Side-chain swaps in a nanobody against a rhodanese domain

The target is a rhodanese domain-containing protein from a Gammaproteobacteria bacterium: MNFSRISVLEARLLLETSGGERAQIADIRDELAYNDAHIENAVNVNNNNLQDFIDNADVEAPVLIYCYHGNLSQGAAAFLAEQGFKHAYSLDGGYEAWKNF

The starting binder is a nanobody: EVQLVESGGGVVQPGGSLRLSCAASGFTYPIYAMYWYRQAAGIERELIASIFNDGITLYVDSVKGRFTISRDNSENTMYLQMNSLRAEDTGLYYCAAREQSGSVIYYYWGQGTLVTVSS

This is the structural model for those sequences.
Amino acid sequence: MNFSRISVLEARLLLETSGGERAQIADIRDELAYNDAHIENAVNVNNNNLQDFIDNADVEAPVLIYCYHGNLSQGAAAFLAEQGFKHAYSLDGGYEAWKNF
Amino acid sequence: EVQLVESGGGVVQPGGSLRLSCAASGFTYPIYAMYWYRQAAGIERELIASIFNDGITLYVDSVKGRFTISRDNSENTMYLQMNSLRAEDTGLYYCAAREQSGSVIYYYWGQGTLVTVSS
């Protein structure tokens, strides 16, 4: 299975459908950007905690991955799909598009 | 050549139902998502429902609970079941599909099918 790119509107609908608290959201931006502002319930994921994120995740549930502008998150979504995530999504436009929606 | 062909539009009374179909053909790469958009007079075309290749469906609030998007995986055919139709559902309904080749995304549009909800 591969990953999908998803628009901001679609991502917001996805998070509503998933019941909020079940949503698995990976923010792969740097720590300063994450601490300044991020999508509610997002986890800041980097090389140091990536395996912990995977180990604690539900691979049968959607995972949304985002970066600054939507480029790096595509590779991360593809990687998570290879790790068994059935519904991996990369946010088109990244956090920049999300915050300006 | 890529083609999206909508069908099933028509005139229906408030409270009625219609089922739209969108047949997709001519794609070289996997279709990751298909969409229904609608356009009422004087308004920009709006997304109303999405269905992804993995079976996930999404709806805007105005149609949630009344419309159901579905897809025949073997035929690249998408459907929109529209129940409890209201006058504000009147408009031109477009099928769209997203084809992806690596990092490149291609969007394709159908010609639209007209739905009129009137007494």

The site on the target spans strand residues Ser4, Arg5, Ile6 and Tyr89, and helix residues Leu9, Glu10, Leu13, Leu14, Glu16 and Gln74. Loops contribute Phe3, Pro62, Lys86, His87 and Asp92. Numbering runs sequentially along each chain, with no antibody scheme, and CDR1 to CDR3 are the nanobody's binding loops.

Every structure and outcome here is computed, and none has been confirmed by experiment. Each variant is built on and compared with the working design, meaning the best one so far.

1. Problem: What's the verdict on aspartate 54 to glutamate, in the binder's CDR2? Solution: Unfavourable, with weaker predicted binding. The swap keeps the negative charge and lengthens the side chain by one carbon. Neither the starting design nor this variant can be placed reliably on the target, so contacts offer no explanation.

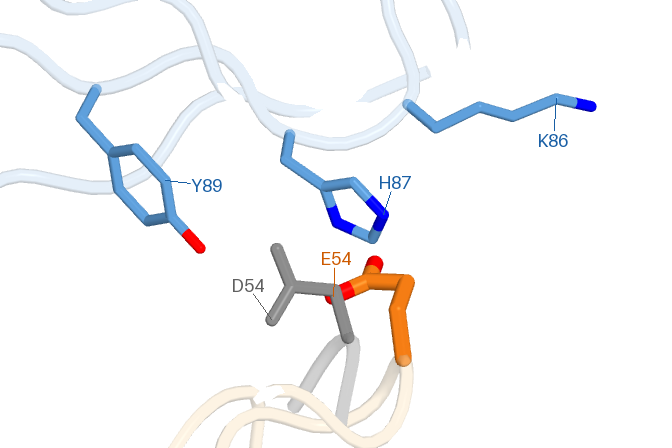
Aspartate 54 to glutamate, with the old side chain in gray, the new one in orange, and target residues Lys86, His87 and Tyr89 in blue. These views use one predicted model apiece and draw its polar contacts as dashes; the text counts only contacts that most of the models share.

2. Problem: Suppose someone changes phenylalanine 52 to tryptophan in CDR2. Would that be an upgrade? Solution: No, a predicted downgrade. Tryptophan is also aromatic but needs more room. The binding geometry is uncertain before and after, so crowding is only a guess.

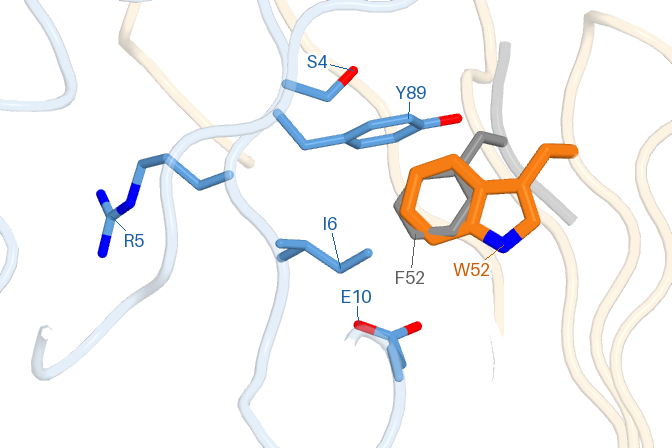
Phenylalanine 52 to tryptophan, with target residues Ser4, Ile6, Glu10 and Tyr89.

3. Problem: Can I order tyrosine 35 to arginine in CDR1, plus phenylalanine 52 to valine, without worrying about losing binding? Solution: No, binding is expected to drop. Two aromatic rings give way to a positive charge and a small branched side chain. There is no dependable structure to consult, and neither swap can be singled out.

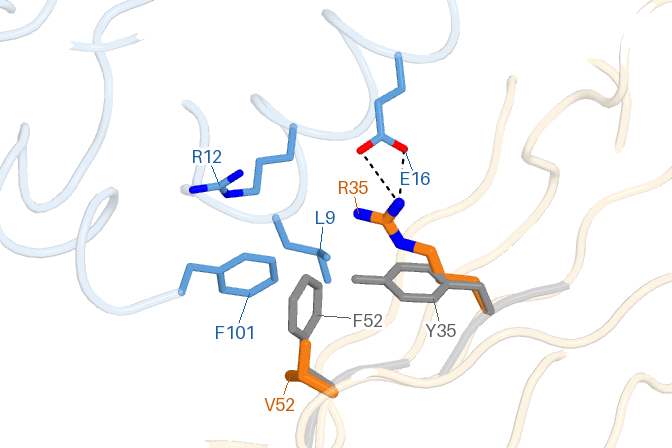
Tyrosine 35 to arginine and phenylalanine 52 to valine, with the old binder overlaid on the new pose beside target residues Leu9, Arg12, Glu16 and Phe101.

4. Problem: Would aspartate 54 to threonine, together with arginine 98 to lysine in CDR3, tighten or loosen the grip? Solution: Loosen it, by prediction. One swap removes a negative charge and the other shortens a positive side chain. The binder's placement is still unresolved, and the starting sequence remains the working design.

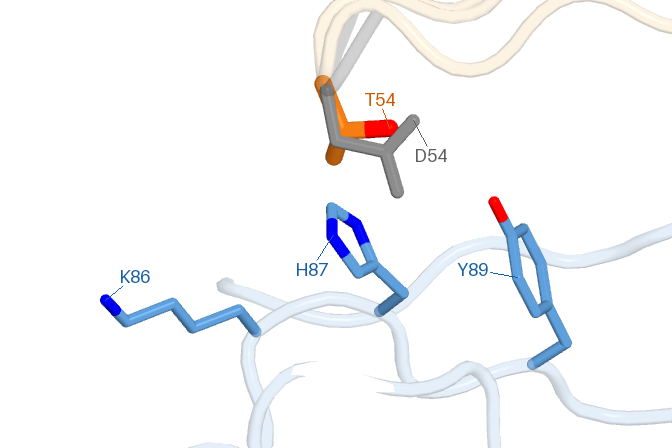
Aspartate 54 to threonine, with target residues Lys86, His87 and Tyr89.

5. Problem: Does arginine 98 to lysine alone make this binder stickier? Solution: Yes, it is predicted to be stickier. The binder now takes a well-defined position, with its Lys98 hydrogen bonding to the backbone of target Arg5. Lysine's compact amine may fit there better than arginine's broad tip. The result also points to threonine as the liability in variant 4. Lys98 joins the working design.

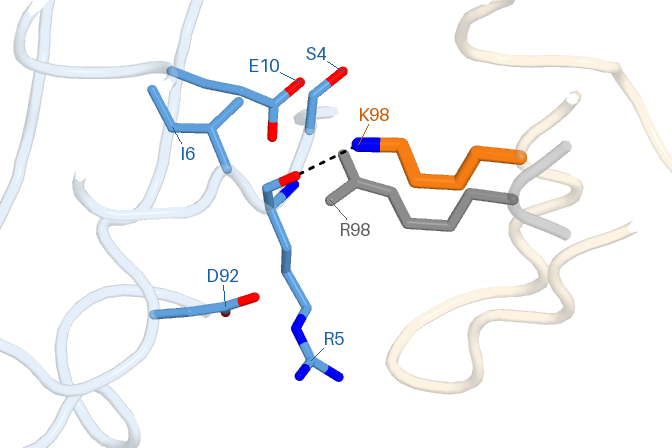
Arginine 98 to lysine, with target residues Ser4, Arg5, Ile6 and Glu10.

6. Problem: What's the verdict on leucine 58 to phenylalanine in CDR2? Solution: Very unfavourable, with much weaker predicted binding. The binder's Leu58 rests against Glu10, Leu13 and Leu14 on a target helix, whereas the phenylalanine version has no reliable placement. Both side chains are hydrophobic, which suggests that shape matters and a rigid ring suits this patch poorly.

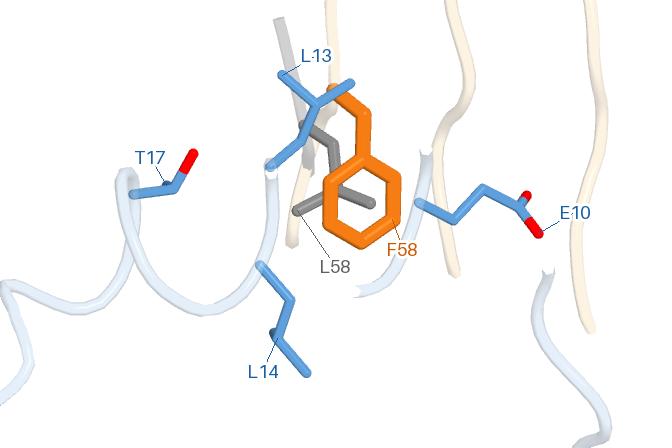
Leucine 58 to phenylalanine, with target residues Glu10, Leu13, Leu14 and Thr17.

7. Problem: Suppose someone changes phenylalanine 52 to leucine. Would that be an upgrade? Solution: No, the prediction is more of a wash. The binder's Phe52 touches target Ile6 and Tyr89, and leucine keeps only Tyr89. Elsewhere, binder Ile56 reaches target Leu14 and binder Gln100 gains a hydrogen bond to the backbone of target Arg5, perhaps offsetting the loss. Phe52 stays.

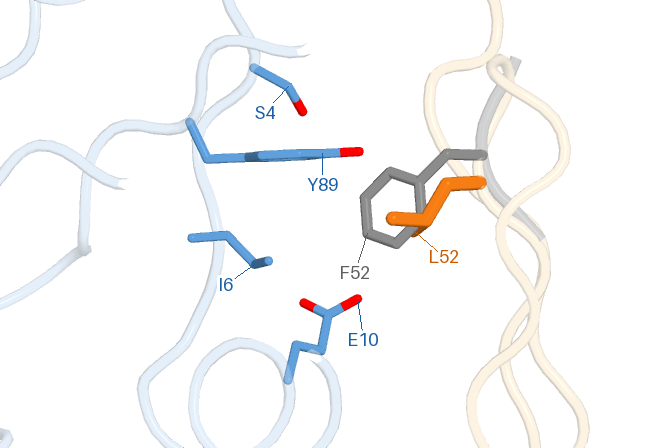
Phenylalanine 52 to leucine, with target residues Ser4, Ile6, Glu10 and Tyr89.

8. Problem: Can I order tyrosine 32 to glutamine in CDR1, plus serine 50 to asparagine in CDR2, without losing binding? Solution: Yes, predicted binding improves greatly. Binder Tyr32 lies against target Asn2 and Ser4 and hydrogen bonds to Asn2, while glutamine bonds to Ser4 instead. Binder Ser50 only grazes target Glu10, but the longer asparagine forms a hydrogen bond with it. Either or both could account for the gain, and both swaps carry forward.

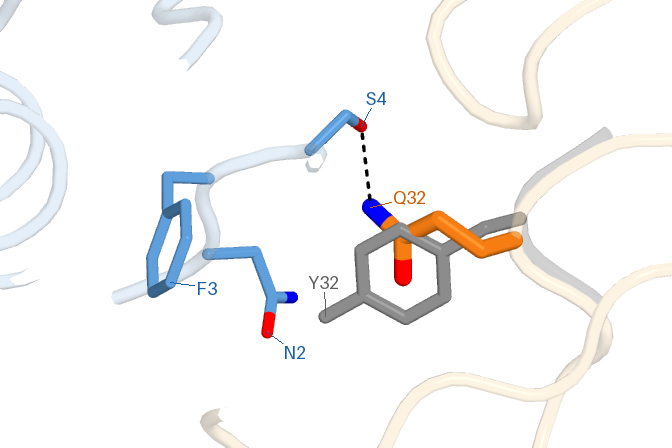
Tyrosine 32 to glutamine, with target residues Asn2, Phe3 and Ser4.

9. Problem: Would glutamine 100 to tyrosine in CDR3 tighten or loosen the grip? Solution: Loosen it, as modelled. Binder Gln100 hydrogen bonds to the target backbone at Phe3 and Arg5. Tyrosine bonds to and leans on Arg5 but lets go of Phe3. The bonds from binder Gln32 to target Ser4 and binder Ser103 to target Gln74 also vanish. A new salt bridge between binder Lys98 and target Glu10 apparently cannot compensate.

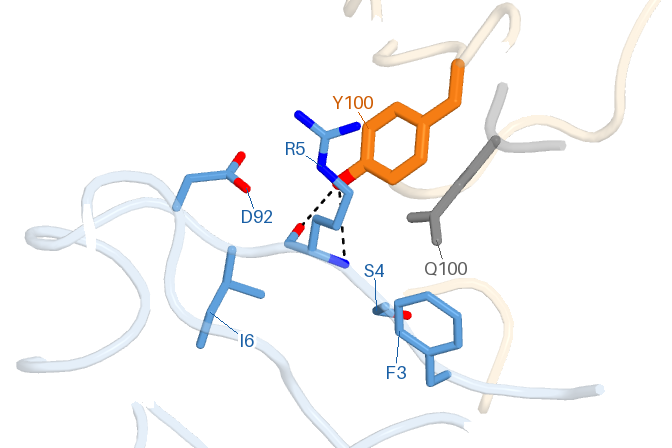
Glutamine 100 to tyrosine, with target residues Phe3, Ser4 and Arg5.

10. Problem: Does aspartate 54 to threonine, on its own, make the binder stickier? Solution: No, it is predicted to be less sticky. Binder Asp54 hydrogen bonds to both His87 and Tyr89 of the target. Threonine keeps the bond and packing with His87 but loses Tyr89. Since glutamate also fares worse in variant 1, this spot seems to favor a carboxylate at aspartate's particular reach.

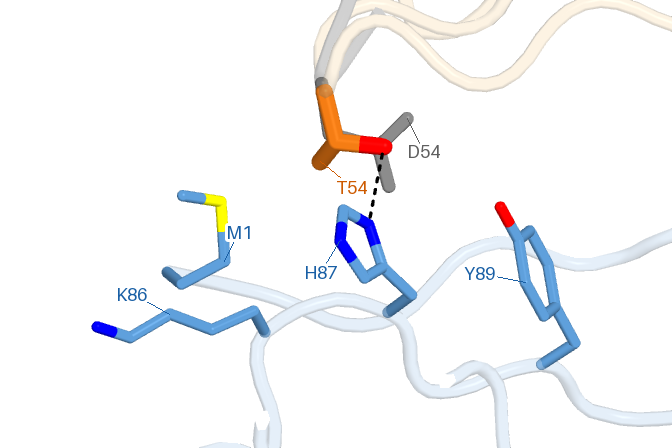
Aspartate 54 to threonine, with target residues Met1, Lys86, His87 and Tyr89.

11. Problem: What's the verdict on glutamine 32 to serine, combined with serine 103 to aspartate in CDR3? Solution: Unfavourable, with weaker computed binding. The binder's short Ser32 loses the hydrogen bond to target Ser4. Its Asp103 keeps a backbone bond to target Arg5 but drops the bond to target Gln74, and its Gln100 releases the backbone of target Phe3. The blame cannot be divided between the swaps.

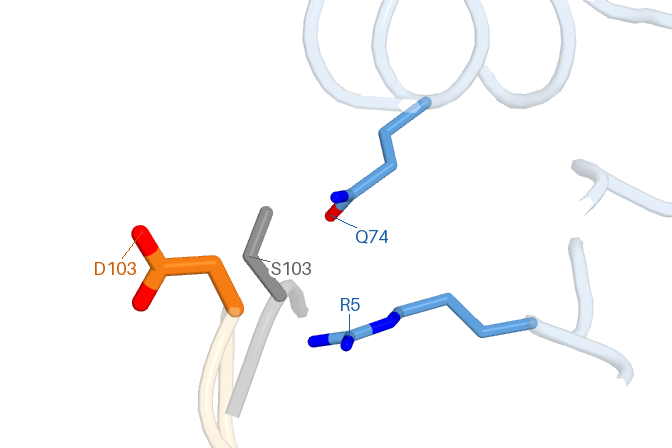
Serine 103 to aspartate, with target residues Arg5 and Gln74.

12. Problem: Suppose someone changes isoleucine 56 to leucine in CDR2. Would that be an upgrade? Solution: No, a large predicted downgrade. Binder Ile56 sits against target His87, whereas leucine meets target Tyr89. The salt bridge from the binder's framework Lys64 to target Glu16 also disappears. The two side chains differ only in branching, which may be enough to shift how the binder sits.

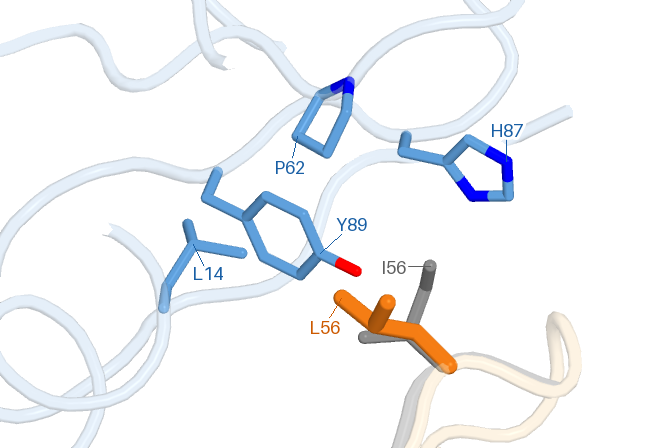
Isoleucine 56 to leucine, with target residues Leu14, Pro62, His87 and Tyr89.

13. Problem: Can I order leucine 58 to asparagine with glutamine 100 to tyrosine and not worry about binding? Solution: No, binding is expected to fall sharply. Binder Leu58 covers the target helix and Gln100 bonds to the target backbone, but with both replaced, no trustworthy arrangement emerges. Tyr100 is already unfavourable alone, and a polar asparagine facing two target leucines plausibly adds to the damage.

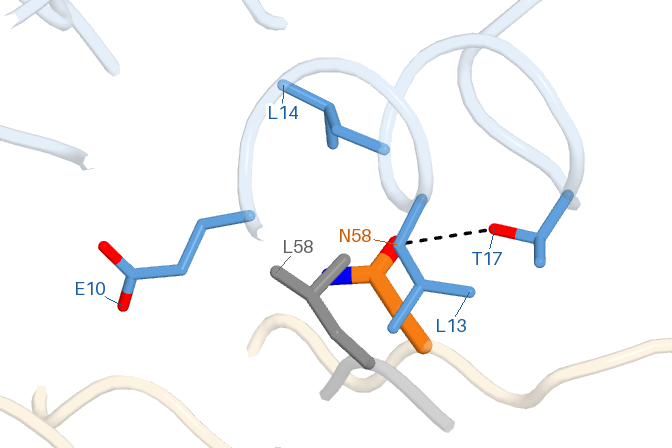
Leucine 58 to asparagine, with target residues Glu10, Leu13, Leu14 and Thr17.

14. Problem: Would isoleucine 105 to aspartate in CDR3 tighten or loosen the grip? Solution: Tighten it, by prediction. Isoleucine merely rests against target Arg5, while aspartate forms a salt bridge with it, which seems to outweigh the like charge of nearby target Asp92. Binder Ser103 gives up its bonds to target Arg5 and Gln74, and the backbones of its neighbours Gly102 and Val104 bond to that arginine instead. Asp105 enters the working design.

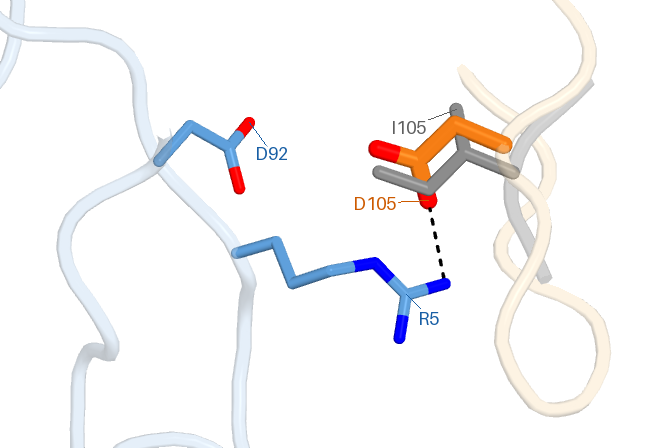
Isoleucine 105 to aspartate, with target residues Arg5 and Asp92.

15. Problem: Does aspartate 105 to tryptophan make the binder stickier? Solution: No, it is modelled as far less sticky. The large ring spreads over target Phe3, Ser4 and Arg5, but the salt bridge is gone. Binder Gln32 also loses its hold on target Ser4, and binder Gln100 its bond to the backbone of target Phe3. Extra packing looks like a poor trade for these polar links.

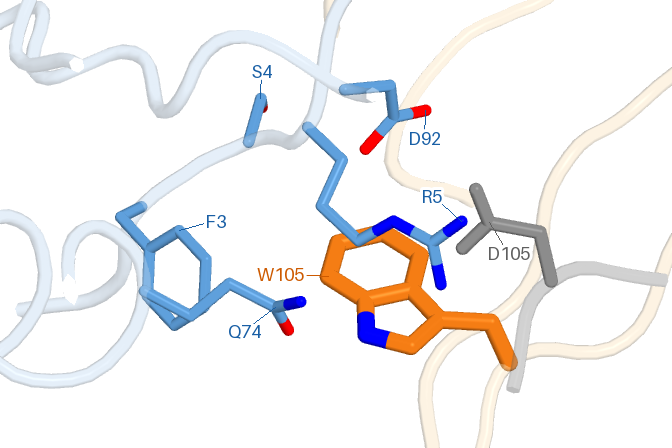
Aspartate 105 to tryptophan, with target residues Phe3, Ser4, Arg5 and Asp92.

16. Problem: What's the verdict on phenylalanine 52 to arginine? Solution: Strongly unfavourable, with much weaker predicted binding. In the working design, Phe52 nestles against target Ile6, Glu10 and Tyr89. With arginine, the binder's position becomes uncertain. Burying a charge in this largely hydrophobic spot probably costs more than the target's Glu10 could repay.

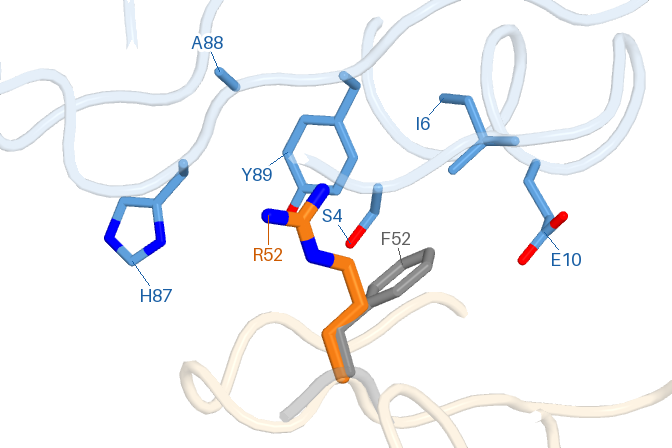
Phenylalanine 52 to arginine, with the variant overlaid on the earlier design's pose beside target residues Ile6, Glu10 and Tyr89.

17. Problem: Suppose someone changes glutamine 32 to asparagine. Would that be an upgrade? Solution: Yes, a predicted upgrade. Binder Gln32 touches target Ser4 and hydrogen bonds to both it and the backbone of target Phe3. Asparagine keeps only the Ser4 bond, so the contacts don't explain the gain, although a shorter amide may be easier to hold in place. Asn32 is kept.

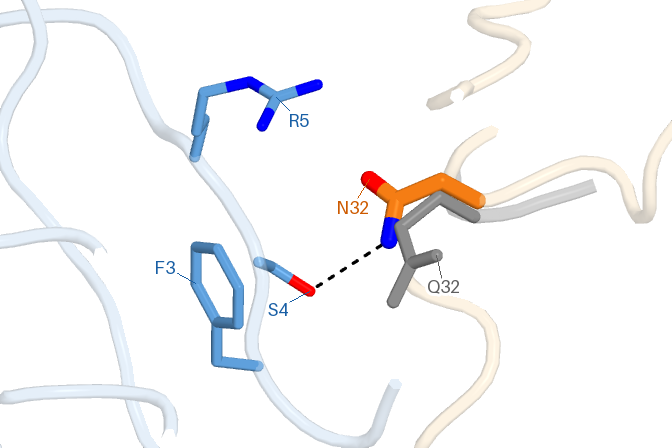
Glutamine 32 to asparagine, with target residues Phe3, Ser4 and Arg5.

18. Problem: Can I order serine 103 to tyrosine without worrying about losing binding? Solution: Yes, binding is expected to hold steady. Binder Ser103 now only brushes target Arg5 and Gln74, while tyrosine lies across target Met1, Phe3, Gln74, Gly75 and Ala78. However, binder Tyr35 loses its bond and packing with target Glu10, and binder Gln100 stops touching target Ser4. These changes may cancel out, and Ser103 stays.

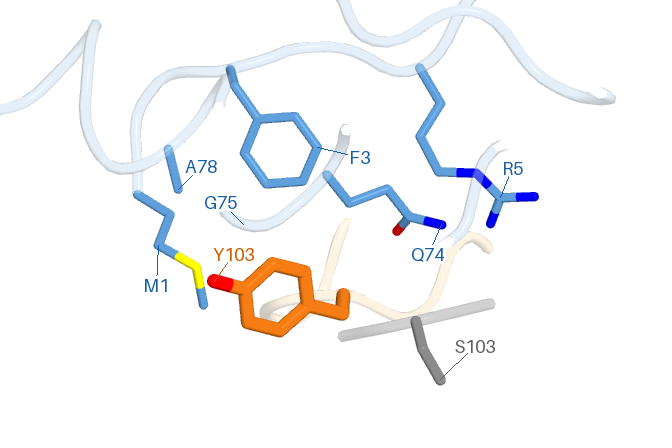
Serine 103 to tyrosine, with target residues Met1, Phe3, Gln74, Gly75 and Ala78.

The best design overall is variant 17: EVQLVESGGGVVQPGGSLRLSCAASGFTYPINAMYWYRQAAGIERELIANIFNDGITLYVDSVKGRFTISRDNSENTMYLQMNSLRAEDTGLYYCAAKEQSGSVDYYYWGQGTLVTVSS

Relative to the start, it carries tyrosine 32 to asparagine, serine 50 to asparagine, arginine 98 to lysine and isoleucine 105 to aspartate. Its predicted binding is far better, and its interface is modelled with confidence.

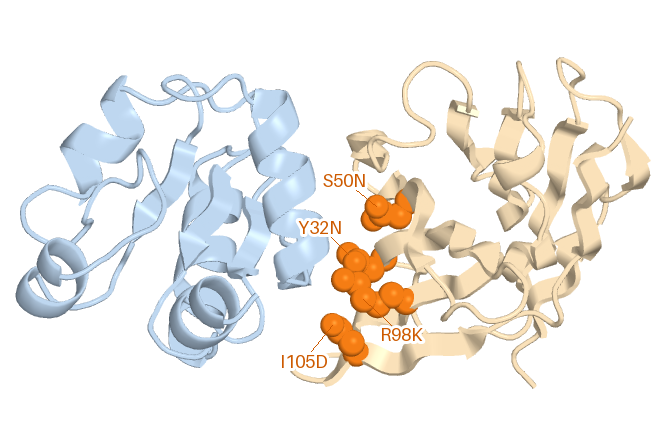
The final complex, with the target in pale blue, the binder in pale orange and the side chains that differ from the start as orange spheres.

So what does this target want from a binder? Along target Phe3 to Arg5, the predictions favor well-fitted polar side chains. Binder Asn32 offers a short amide to target Ser4, and binder Lys98 and Gln100 bond to the target backbone. Binder Asp105 supplies a negative charge for target Arg5, supported by the binder backbone at 102 and 104.

Elsewhere, the predictions favor hydrophobic side chains of specific shape: binder Leu58 against target Leu13 and Leu14, binder Ile56 against target His87, and phenylalanine or leucine at binder position 52 against target Tyr89. Around these, the best design bonds its Asp54 to target His87 and Tyr89, its Tyr35 and Asn50 to target Glu10, and its Lys64 to target Glu16.

On the binder, the predictions argue against arginine or tryptophan at 52, glutamate or threonine at 54, leucine at 56, and the aromatic rings tried at 58, 100 and 105. Covering more target surface, at 103 or 105, brings no predicted gain when existing hydrogen bonds are lost along the way.